Scientist: The target is a mycothiol-dependent maleylpyruvate isomerase metal-binding domain-containing protein from Actinomycetota: MTGDGDLQWAVANEFSALADLLDGISDAEWDTPSLCEGWRIREVVAHVTMAARYPEDQFMARLRECAFDFTRLSNEIARSDAELATAELVANLRSDIMRRWTPPGGGYHGALNHVVIHGLDATVPLGVSGRVPEETMRVVLNDLTAGGGHSNFGIDIEGRGLRATDLEWSYGSGAELRGTGEDLALMICGRTLPAGRVEGEPL

The starting nanobody is: QVQLQESGGGLVQAGGSLRLSCAASGSIFGFIVSGWYRQAPGKQREFVAISLRGDTEFAGSVKGRFTISRDNAKNTVYLQMNSLEPEDTAVYYCNVINMIGEYWGQGTQVTVSA

Predicted complex (target, then binder):
């Protein structure tokens, strides 16, 4: 999966799969805490679909009003837009806008990483696993480890091996960490997982 | 390896120039806002310069002396600092924002001697 057409299909598939799953859960389940601290599943979905409601120019205007504090703006949008009806949030996940969306300058690799990781932030707390297709998970894991394993959260995997238990994928060498591809990706992105999900000497 | 790496700092005499670079690693999937901030010892971090899709803004204290630019092919942001003054002495931080997140560099020291 290396061409833009293949990646765009994977992005669209991830949004559709997430929409299908969340369409089937109760309003109370939408209030389940996510892997993003302080956000329920509804906030995560509001955040990941932000581009469906805020064209780039509108986002830029709001970012300027927020003195370019992305974290503050992101939280404000997530919290305000989490109050949308769940049917509307699901419709945003299914939108043509999100199917074709890329972060400015980030391409479909950026879009794919974004929807996969935030999708997991929502679905893991619901007890759902193994939903990300193997080839998509491999692309995300390769992207996350391409820069030597450093993430936005300063997670350092240098000198460690990583091995997926549910797909053919490994990275690095040294003392090995083993888990599902989904759990490894979440770990690299700094999420706190339930104990025992990843085996090996902790980072 | 950090996701944003500043370079180009150092010691320079008043009136001199420095060019700071901020290289974004491939794991940062593009950005729409880039900026520079600085922090002198004992002070709060303050705004220096920002670029939003080519539109630029500068702190009043640096306007006319500093320029900000970007090389999209290298995924790198630059701060050209001219006519440096001792008051410009600080750790300079690079910041980029995309619709996925916000990222900060570790900082580079600029020291301007009288």
């Amino acid at each position: 999966m290396t061409g833009d057409g293949d990646l765009q299909w994977a992005v669209a598939n991830e949004f559709s799969a997430l929409a299908d799953l969340l369409d089937g859960i109760s309003d109370a389940e939408w209030d389940t805490p996510s892997l993003c601290e302080g956000w329920r599943i509804r906030e995560v979905v509001a955040h990941v679909t932000m581009a469906a409601r805020y064209p780039e120019d509108q986002f830029m205007a709001r970012l300027r009003e927020c003195a370019f504090d992305f974290t503050r703006l992101s939280n404000e949008i997530a919290r305000s837009d989490a109050e949308l009806a769940t049917a509307e949030l699901v419709a945003n996940l299914r939108s043509d806008i999100m199917r074709r969306w890329t972060p400015p300058g980030g391409g479909y690799h950026g879009a794919l990483n974004h929807v996969v990781i935030h999708g997991l932030d929502a679905t893991v707390p619901l007890g759902v696993s193994g939903r990300v297709p193997e080839e998509t998970m491999r692309v995300v894991l390769n992207d996350l480890t391409a820069g030597g394993g450093h993430s936005n959260f300063g997670i350092d995997i240098e000198g460690r091996g990583l091995r997926a238990t549910d797909l053919e994928w490994s990275y690095g060498s040294g003392a090995e960490l083993r888990g599902t591809g989904e759990d490894l990706a979440l770990m690299i992105c700094g999420r706190t997982l339930p104990a025992g999900r990843v085996e090996g000497e902790p980072l | 390896q950090v996701q944003l790496q500043e370079s180009g700092g150092g010691l320079v005499q008043a009136g001199g120039s420095l060019r700071l670079s901020c290289a974004a690693s491939g794991s940062i999937f593009g950005f729409i806002v880039s900026g520079w901030y600085r922090q002198a010892p004992g002070k709060q971090r303050e705004f220096v310069a920002i670029s939003l899709r080519g539109d630029t803004e500068f702190a009043g204290s640096v306007k006319g002396r500093f320029t900000i630019s970007r090389d999209n092919a290298k995924n790198t942001v630059y701060l050209q600092m001219n006519s440096l003054e001792p008051e410009d002495t600080a750790v300079y931080y690079c910041n980029v924002i995309n619709m996925i997140g916000e990222y900060w560099g570790q900082g580079t020291q600029v020291t301007v001697s009288a």

How does it sit?

Colleague: Every structure and outcome here is computed rather than measured. With each chain numbered sequentially, binder I32, L52, I97 and M99 cover a hydrophobic patch around target F59, M60, F68 and F70. Binder R53 and E57 form salt bridges with target E56 and R64, respectively.

Scientist: The first round edits CDR1: F to Y at position 29 and F to L at position 31. What happens?

Colleague: Predicted binding is greatly reduced. Binder F29 lay against target G106, H109 and G110, while F31 made a backbone hydrogen bond to target P104. The variant has no reliable pose, and neither edit can be singled out.

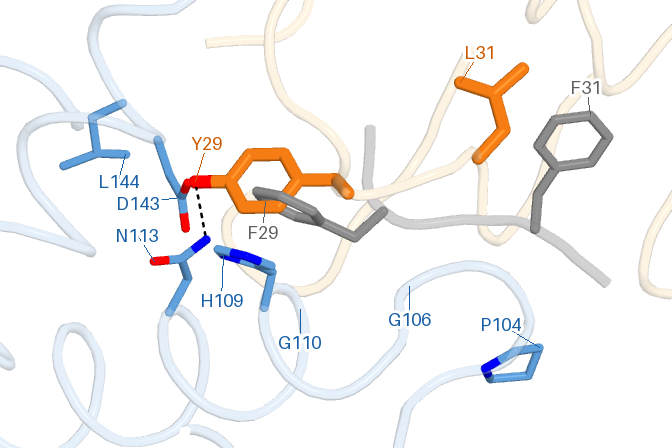
F to Y at position 29 and F to L at position 31 near target P104 and H109, with old side chains gray, new ones orange and target residues blue. These views use one predicted model apiece and draw its polar contacts as dashes; the text goes by what most predictions agree on, which may be fewer bonds.

Scientist: And R to N at position 53, with E to L at position 102?

Colleague: The pair is predicted to be strongly deleterious. The parent's R53 paired with target E56, and its E102 touched target F70. The variant cannot be placed confidently, but losing the salt bridge may contribute.

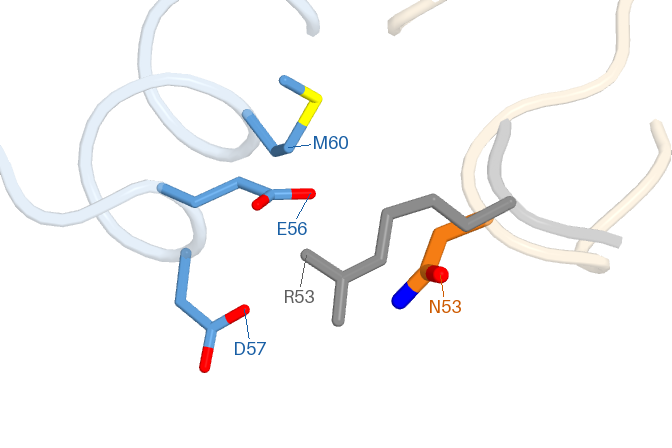
R to N at position 53, overlaid on the parent's pose beside target E56.

Scientist: What about L to I at position 52 and R to V at position 53, in CDR2?

Colleague: They are expected to reduce affinity. Binder I52 keeps target M60 but loses F68, and the pose shifts, bringing valine to target P104. Again, the missing charge opposite target E56 may matter.

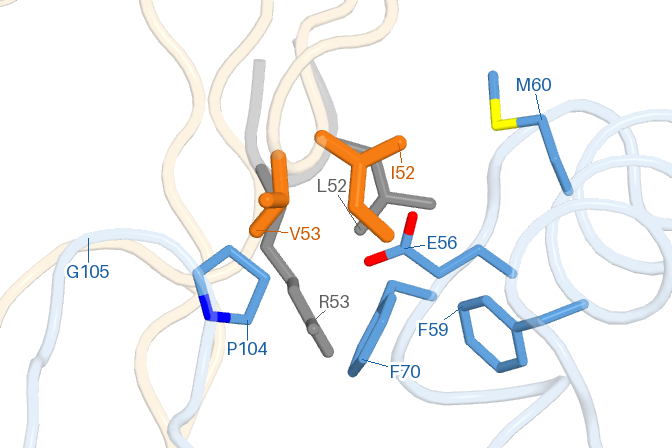
L to I at position 52 and R to V at position 53 near target M60 and P104, with the parent overlaid on the new pose.

Scientist: S to V at position 27?

Colleague: Predicted binding is reduced. Neither side chain steadily touches the target from this CDR1 position. Binder M99 loses target P104, but the contacts offer no clear cause.

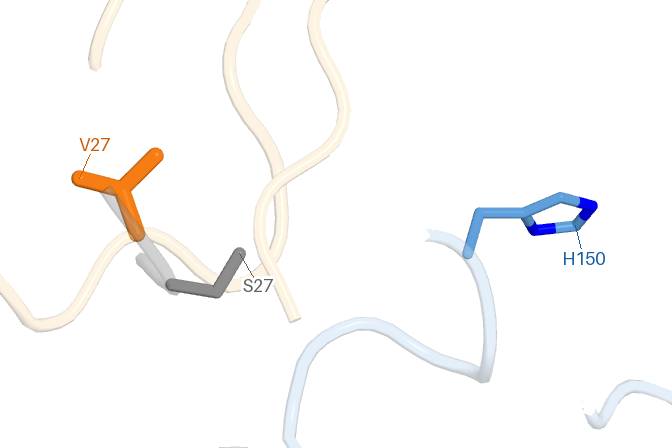
S to V at position 27, with target H150.

Scientist: In CDR3, what of I to V at position 100 and E to Q at position 102?

Colleague: Predicted binding is improved, making this the parent. Valine keeps target P103 and H114 and trades G110 for W101. Glutamine hydrogen-bonds to the backbone of target F68 and F70, and removes a negative charge beside target D69. That plausibly relieves repulsion, though either edit could contribute.

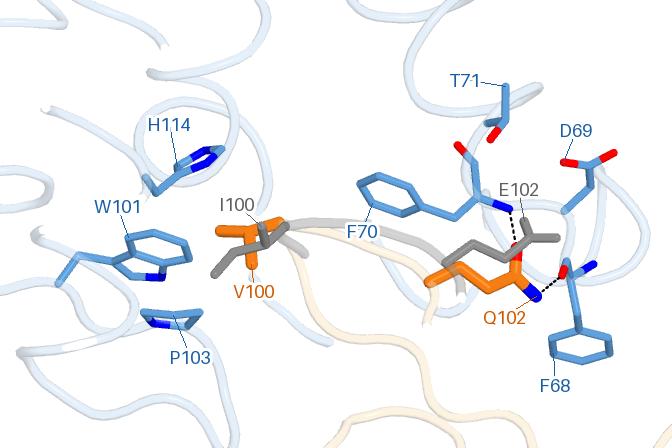
I to V at position 100 and E to Q at position 102, with target D69, F70 and W101.

Scientist: Next, F to T at position 31 and I to F at position 97?

Colleague: That design is much less likely to bind, by the model. Binder F31 rested on target G105, whereas threonine only grazes target P104. Binder F97 keeps target L63 and F70 but loses F68, so the ring may fit this patch poorly.

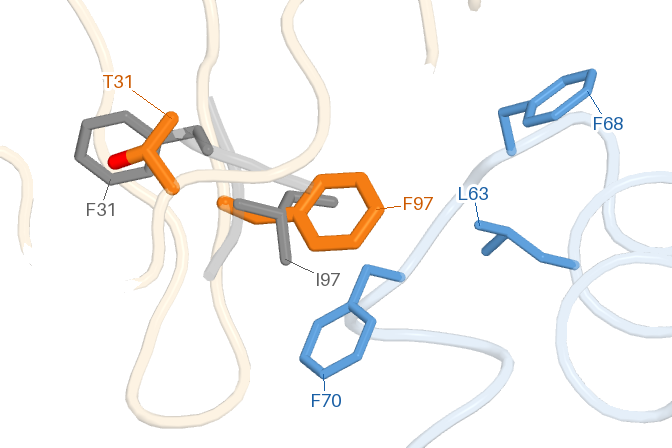
F to T at position 31 and I to F at position 97, with target L63, F68 and F70 and the parent overlaid on the new pose.

Scientist: G to E at position 30, with V to G at position 33?

Colleague: These are expected to enhance affinity, and both carry forward. Binder position 30 gives up a backbone hydrogen bond to target G105, and position 33 leaves target F68. However, binder framework residues Y37 and F47 now engage that phenylalanine, through a hydrogen bond to its backbone and packing, respectively. Removing valine may let the framework approach, though the edits aren't separated.

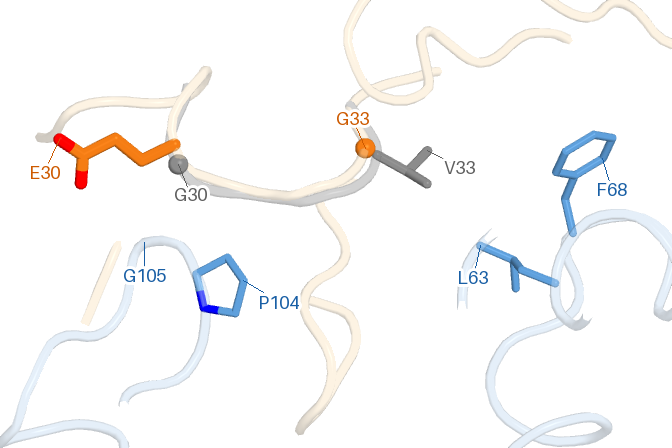
G to E at position 30 and V to G at position 33, with target F68, P104 and G105.

Scientist: How does M to V at position 99 fare?

Colleague: It is predicted to be deleterious. Methionine reached from CDR3 to target A51, Y54, F59 and W101; valine retains only F59. A short, branched side chain probably cannot span this hydrophobic surface.

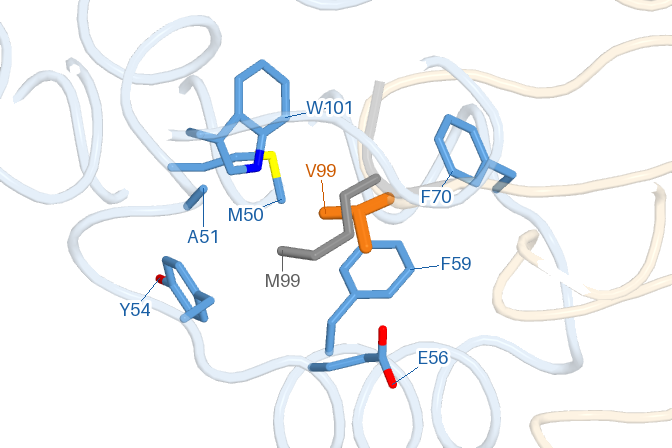
M to V at position 99, among target A51, Y54, F59 and W101.

Scientist: And G to E at position 101?

Colleague: The edit is predicted to be beneficial and joins the parent. Glycine skimmed target F70, and glutamate adds only light contact with target H114 and N152. The gain may be indirect: binder Q3 now hydrogen-bonds to the backbone of target G147, and binder Q102 to target T71.

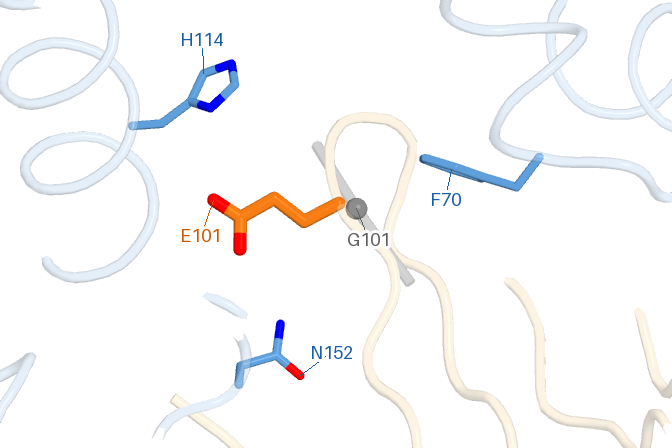
G to E at position 101, near target F70, H114 and N152.

Scientist: What about I to L at position 32 and D to E at position 55?

Colleague: Predicted binding is essentially unchanged, so the parent stays. Leucine covers the same target residues, E56, F59, M60 and P104, and either acid pairs with target R64. Both edits conserve the chemistry.

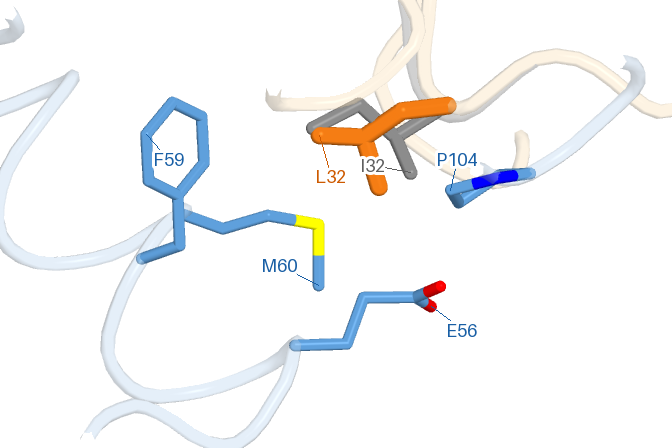
I to L at position 32, with target E56, F59, M60 and P104.

Scientist: N to W at position 98?

Colleague: Expected affinity is sharply reduced. Asparagine lay against target P103 and P104; tryptophan meets P103 and G110. Binder Q102 also loses its backbone hydrogen bond to target N152, suggesting that the bulky ring displaces CDR3.

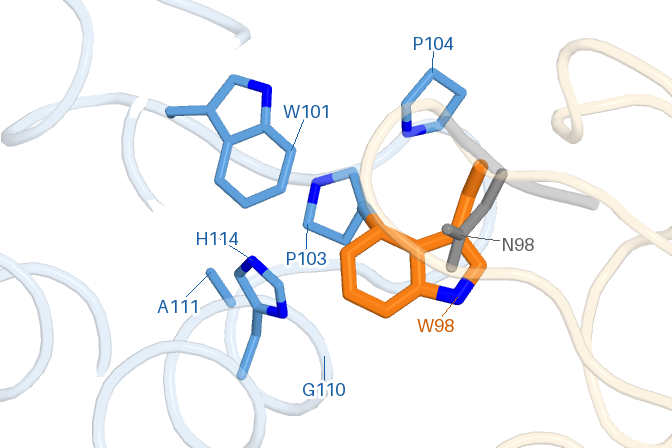
N to W at position 98, beside target P103, P104 and G110.

Scientist: Then N to K at position 98, with M to I at position 99?

Colleague: By the model, this is far less likely to bind. Binder N98 touched target P103 and P104, and binder M99 touched target E56 and F59. No dependable pose emerges to explain the loss, though isoleucine branches like the earlier valine.

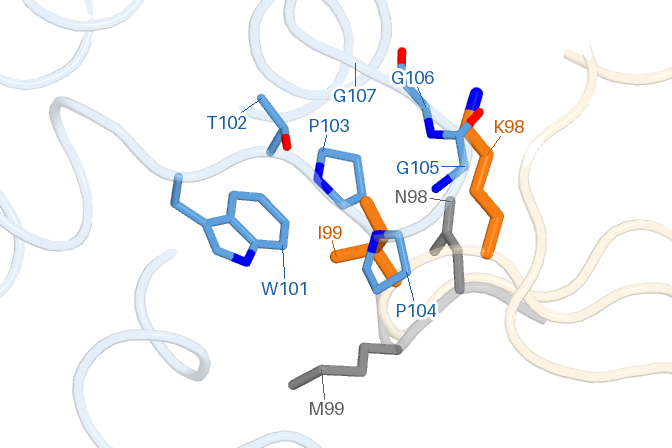
N to K at position 98 and M to I at position 99, overlaid on the parent's pose near target W101, P103 and P104.

Scientist: F to S at position 29, with I to L at position 32?

Colleague: This round is predicted to be neutral, and neither edit is kept. Binder F29 has no stable contact in this parent, nor does serine, so the ring seems dispensable here. Leucine holds target E56, F59 and M60, though not P104.

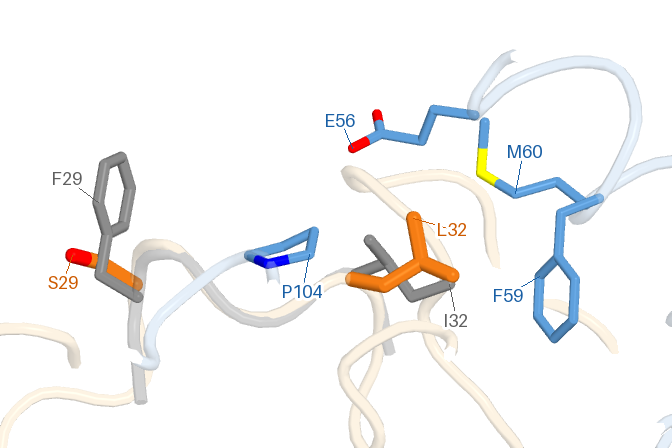
F to S at position 29 and I to L at position 32, with target F59 and M60.

Scientist: And D to E at position 55, with T to L at position 56?

Colleague: Expected affinity stays about level, and the parent stands. The salt bridge to target R64 persists, while binder position 56 has no lasting contact either way.

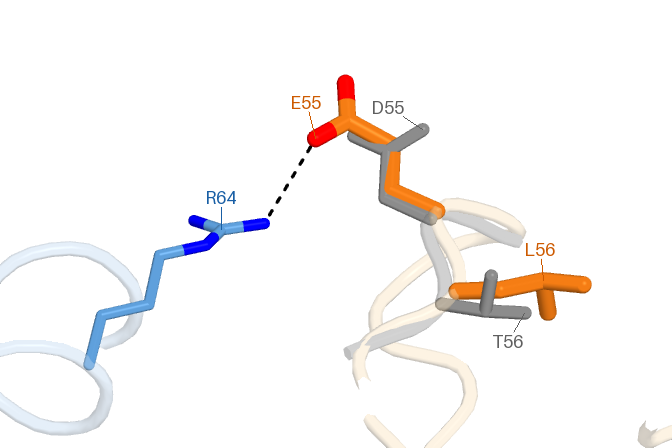
D to E at position 55 and T to L at position 56, with target R64.

Scientist: What follows from N to M at position 98 and E to F at position 101?

Colleague: Predicted binding is about unchanged, so neither carries forward. Flexible methionine keeps target P103 and P104 and adds G105. Phenylalanine replaces glancing contacts with packing against target P103, G110 and H114. Losing the hydrogen bond from binder Q3 to target G147 may offset these gains.

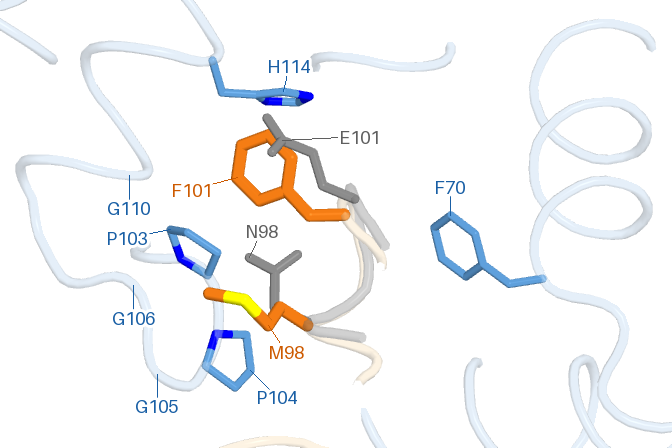
N to M at position 98 and E to F at position 101, near target P103, P104 and H114.

Scientist: I to L at position 32 alone?

Colleague: It is predicted to be neutral and isn't kept. Leucine preserves isoleucine's contacts, so either shape seems to fit. Elsewhere, binder L52 and D55 lose target R64, while binder E30 gains a backbone hydrogen bond to target G105.

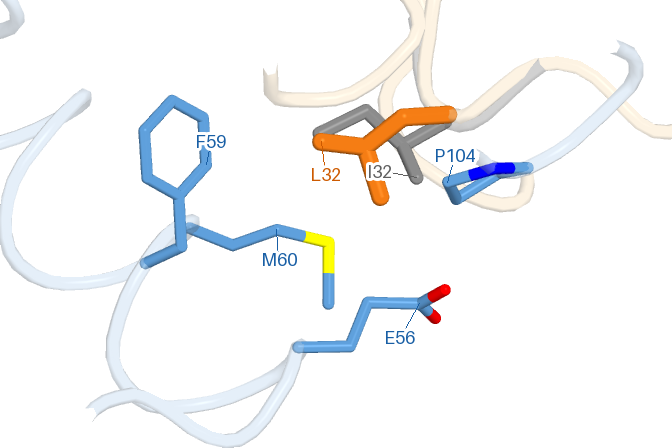
I to L at position 32, against target E56, F59, M60 and P104.

Scientist: N to L at position 98, with M to D at position 99?

Colleague: Predicted binding is greatly reduced. The pose changes: position 98 leaves target P103 and P104 for N152 and F153, and position 99 leaves target E56 and F59 to hydrogen-bond with H47, H114 and H118. An acid probably suits methionine's old site poorly.

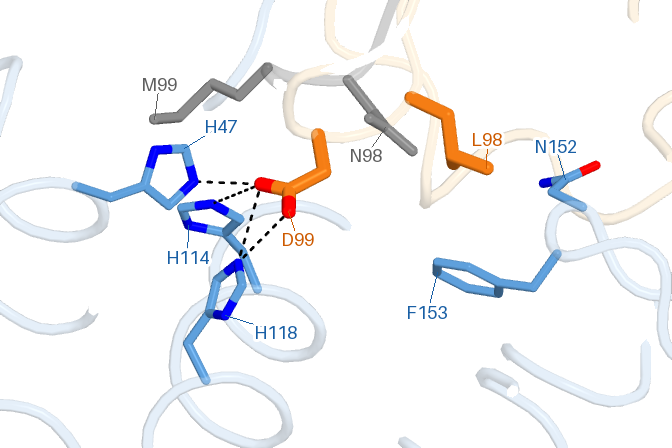
N to L at position 98 and M to D at position 99 near target H47, H114 and F153, with the parent overlaid on the new pose.

Scientist: Which design is best overall?

Colleague: The one carrying E30, G33, V100, E101 and Q102. Its predicted binding is greatly improved over the start, with a confidently modelled interface: QVQLQESGGGLVQAGGSLRLSCAASGSIFEFIGSGWYRQAPGKQREFVAISLRGDTEFAGSVKGRFTISRDNAKNTVYLQMNSLEPEDTAVYYCNVINMVEQYWGQGTQVTVSA

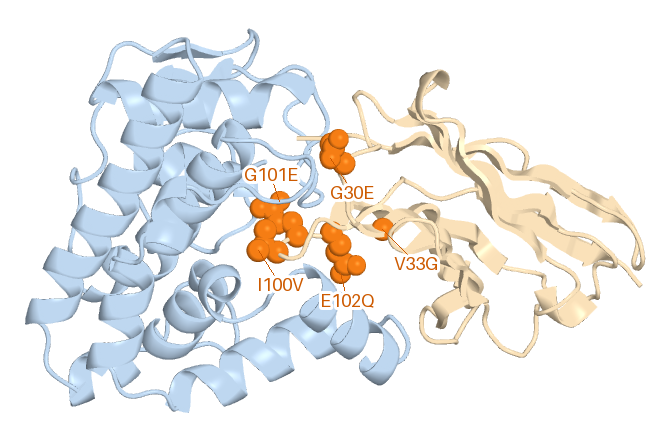
The final complex, with the target pale blue, the binder pale orange and side chains that differ from the start as orange spheres.

Scientist: So what does this target want?

Colleague: The predictions favor hydrophobic cover over target F59, M60, F68 and F70. On the binder, that means isoleucine or leucine at 32, L52, I97 and a long, flexible methionine at 99, with G33 accompanying framework contacts from Y37 and F47. They also favor binder R53 opposite target E56, and acids at binder 55 and 57 opposite target R64. In CDR3, they prefer V100 together with uncharged Q102, and glutamate over glycine at 101.

They argue against tryptophan at 98 and valine at 99. On evidence from paired edits only, they also discourage removing R53, placing a ring at 97 or putting an acid at 99.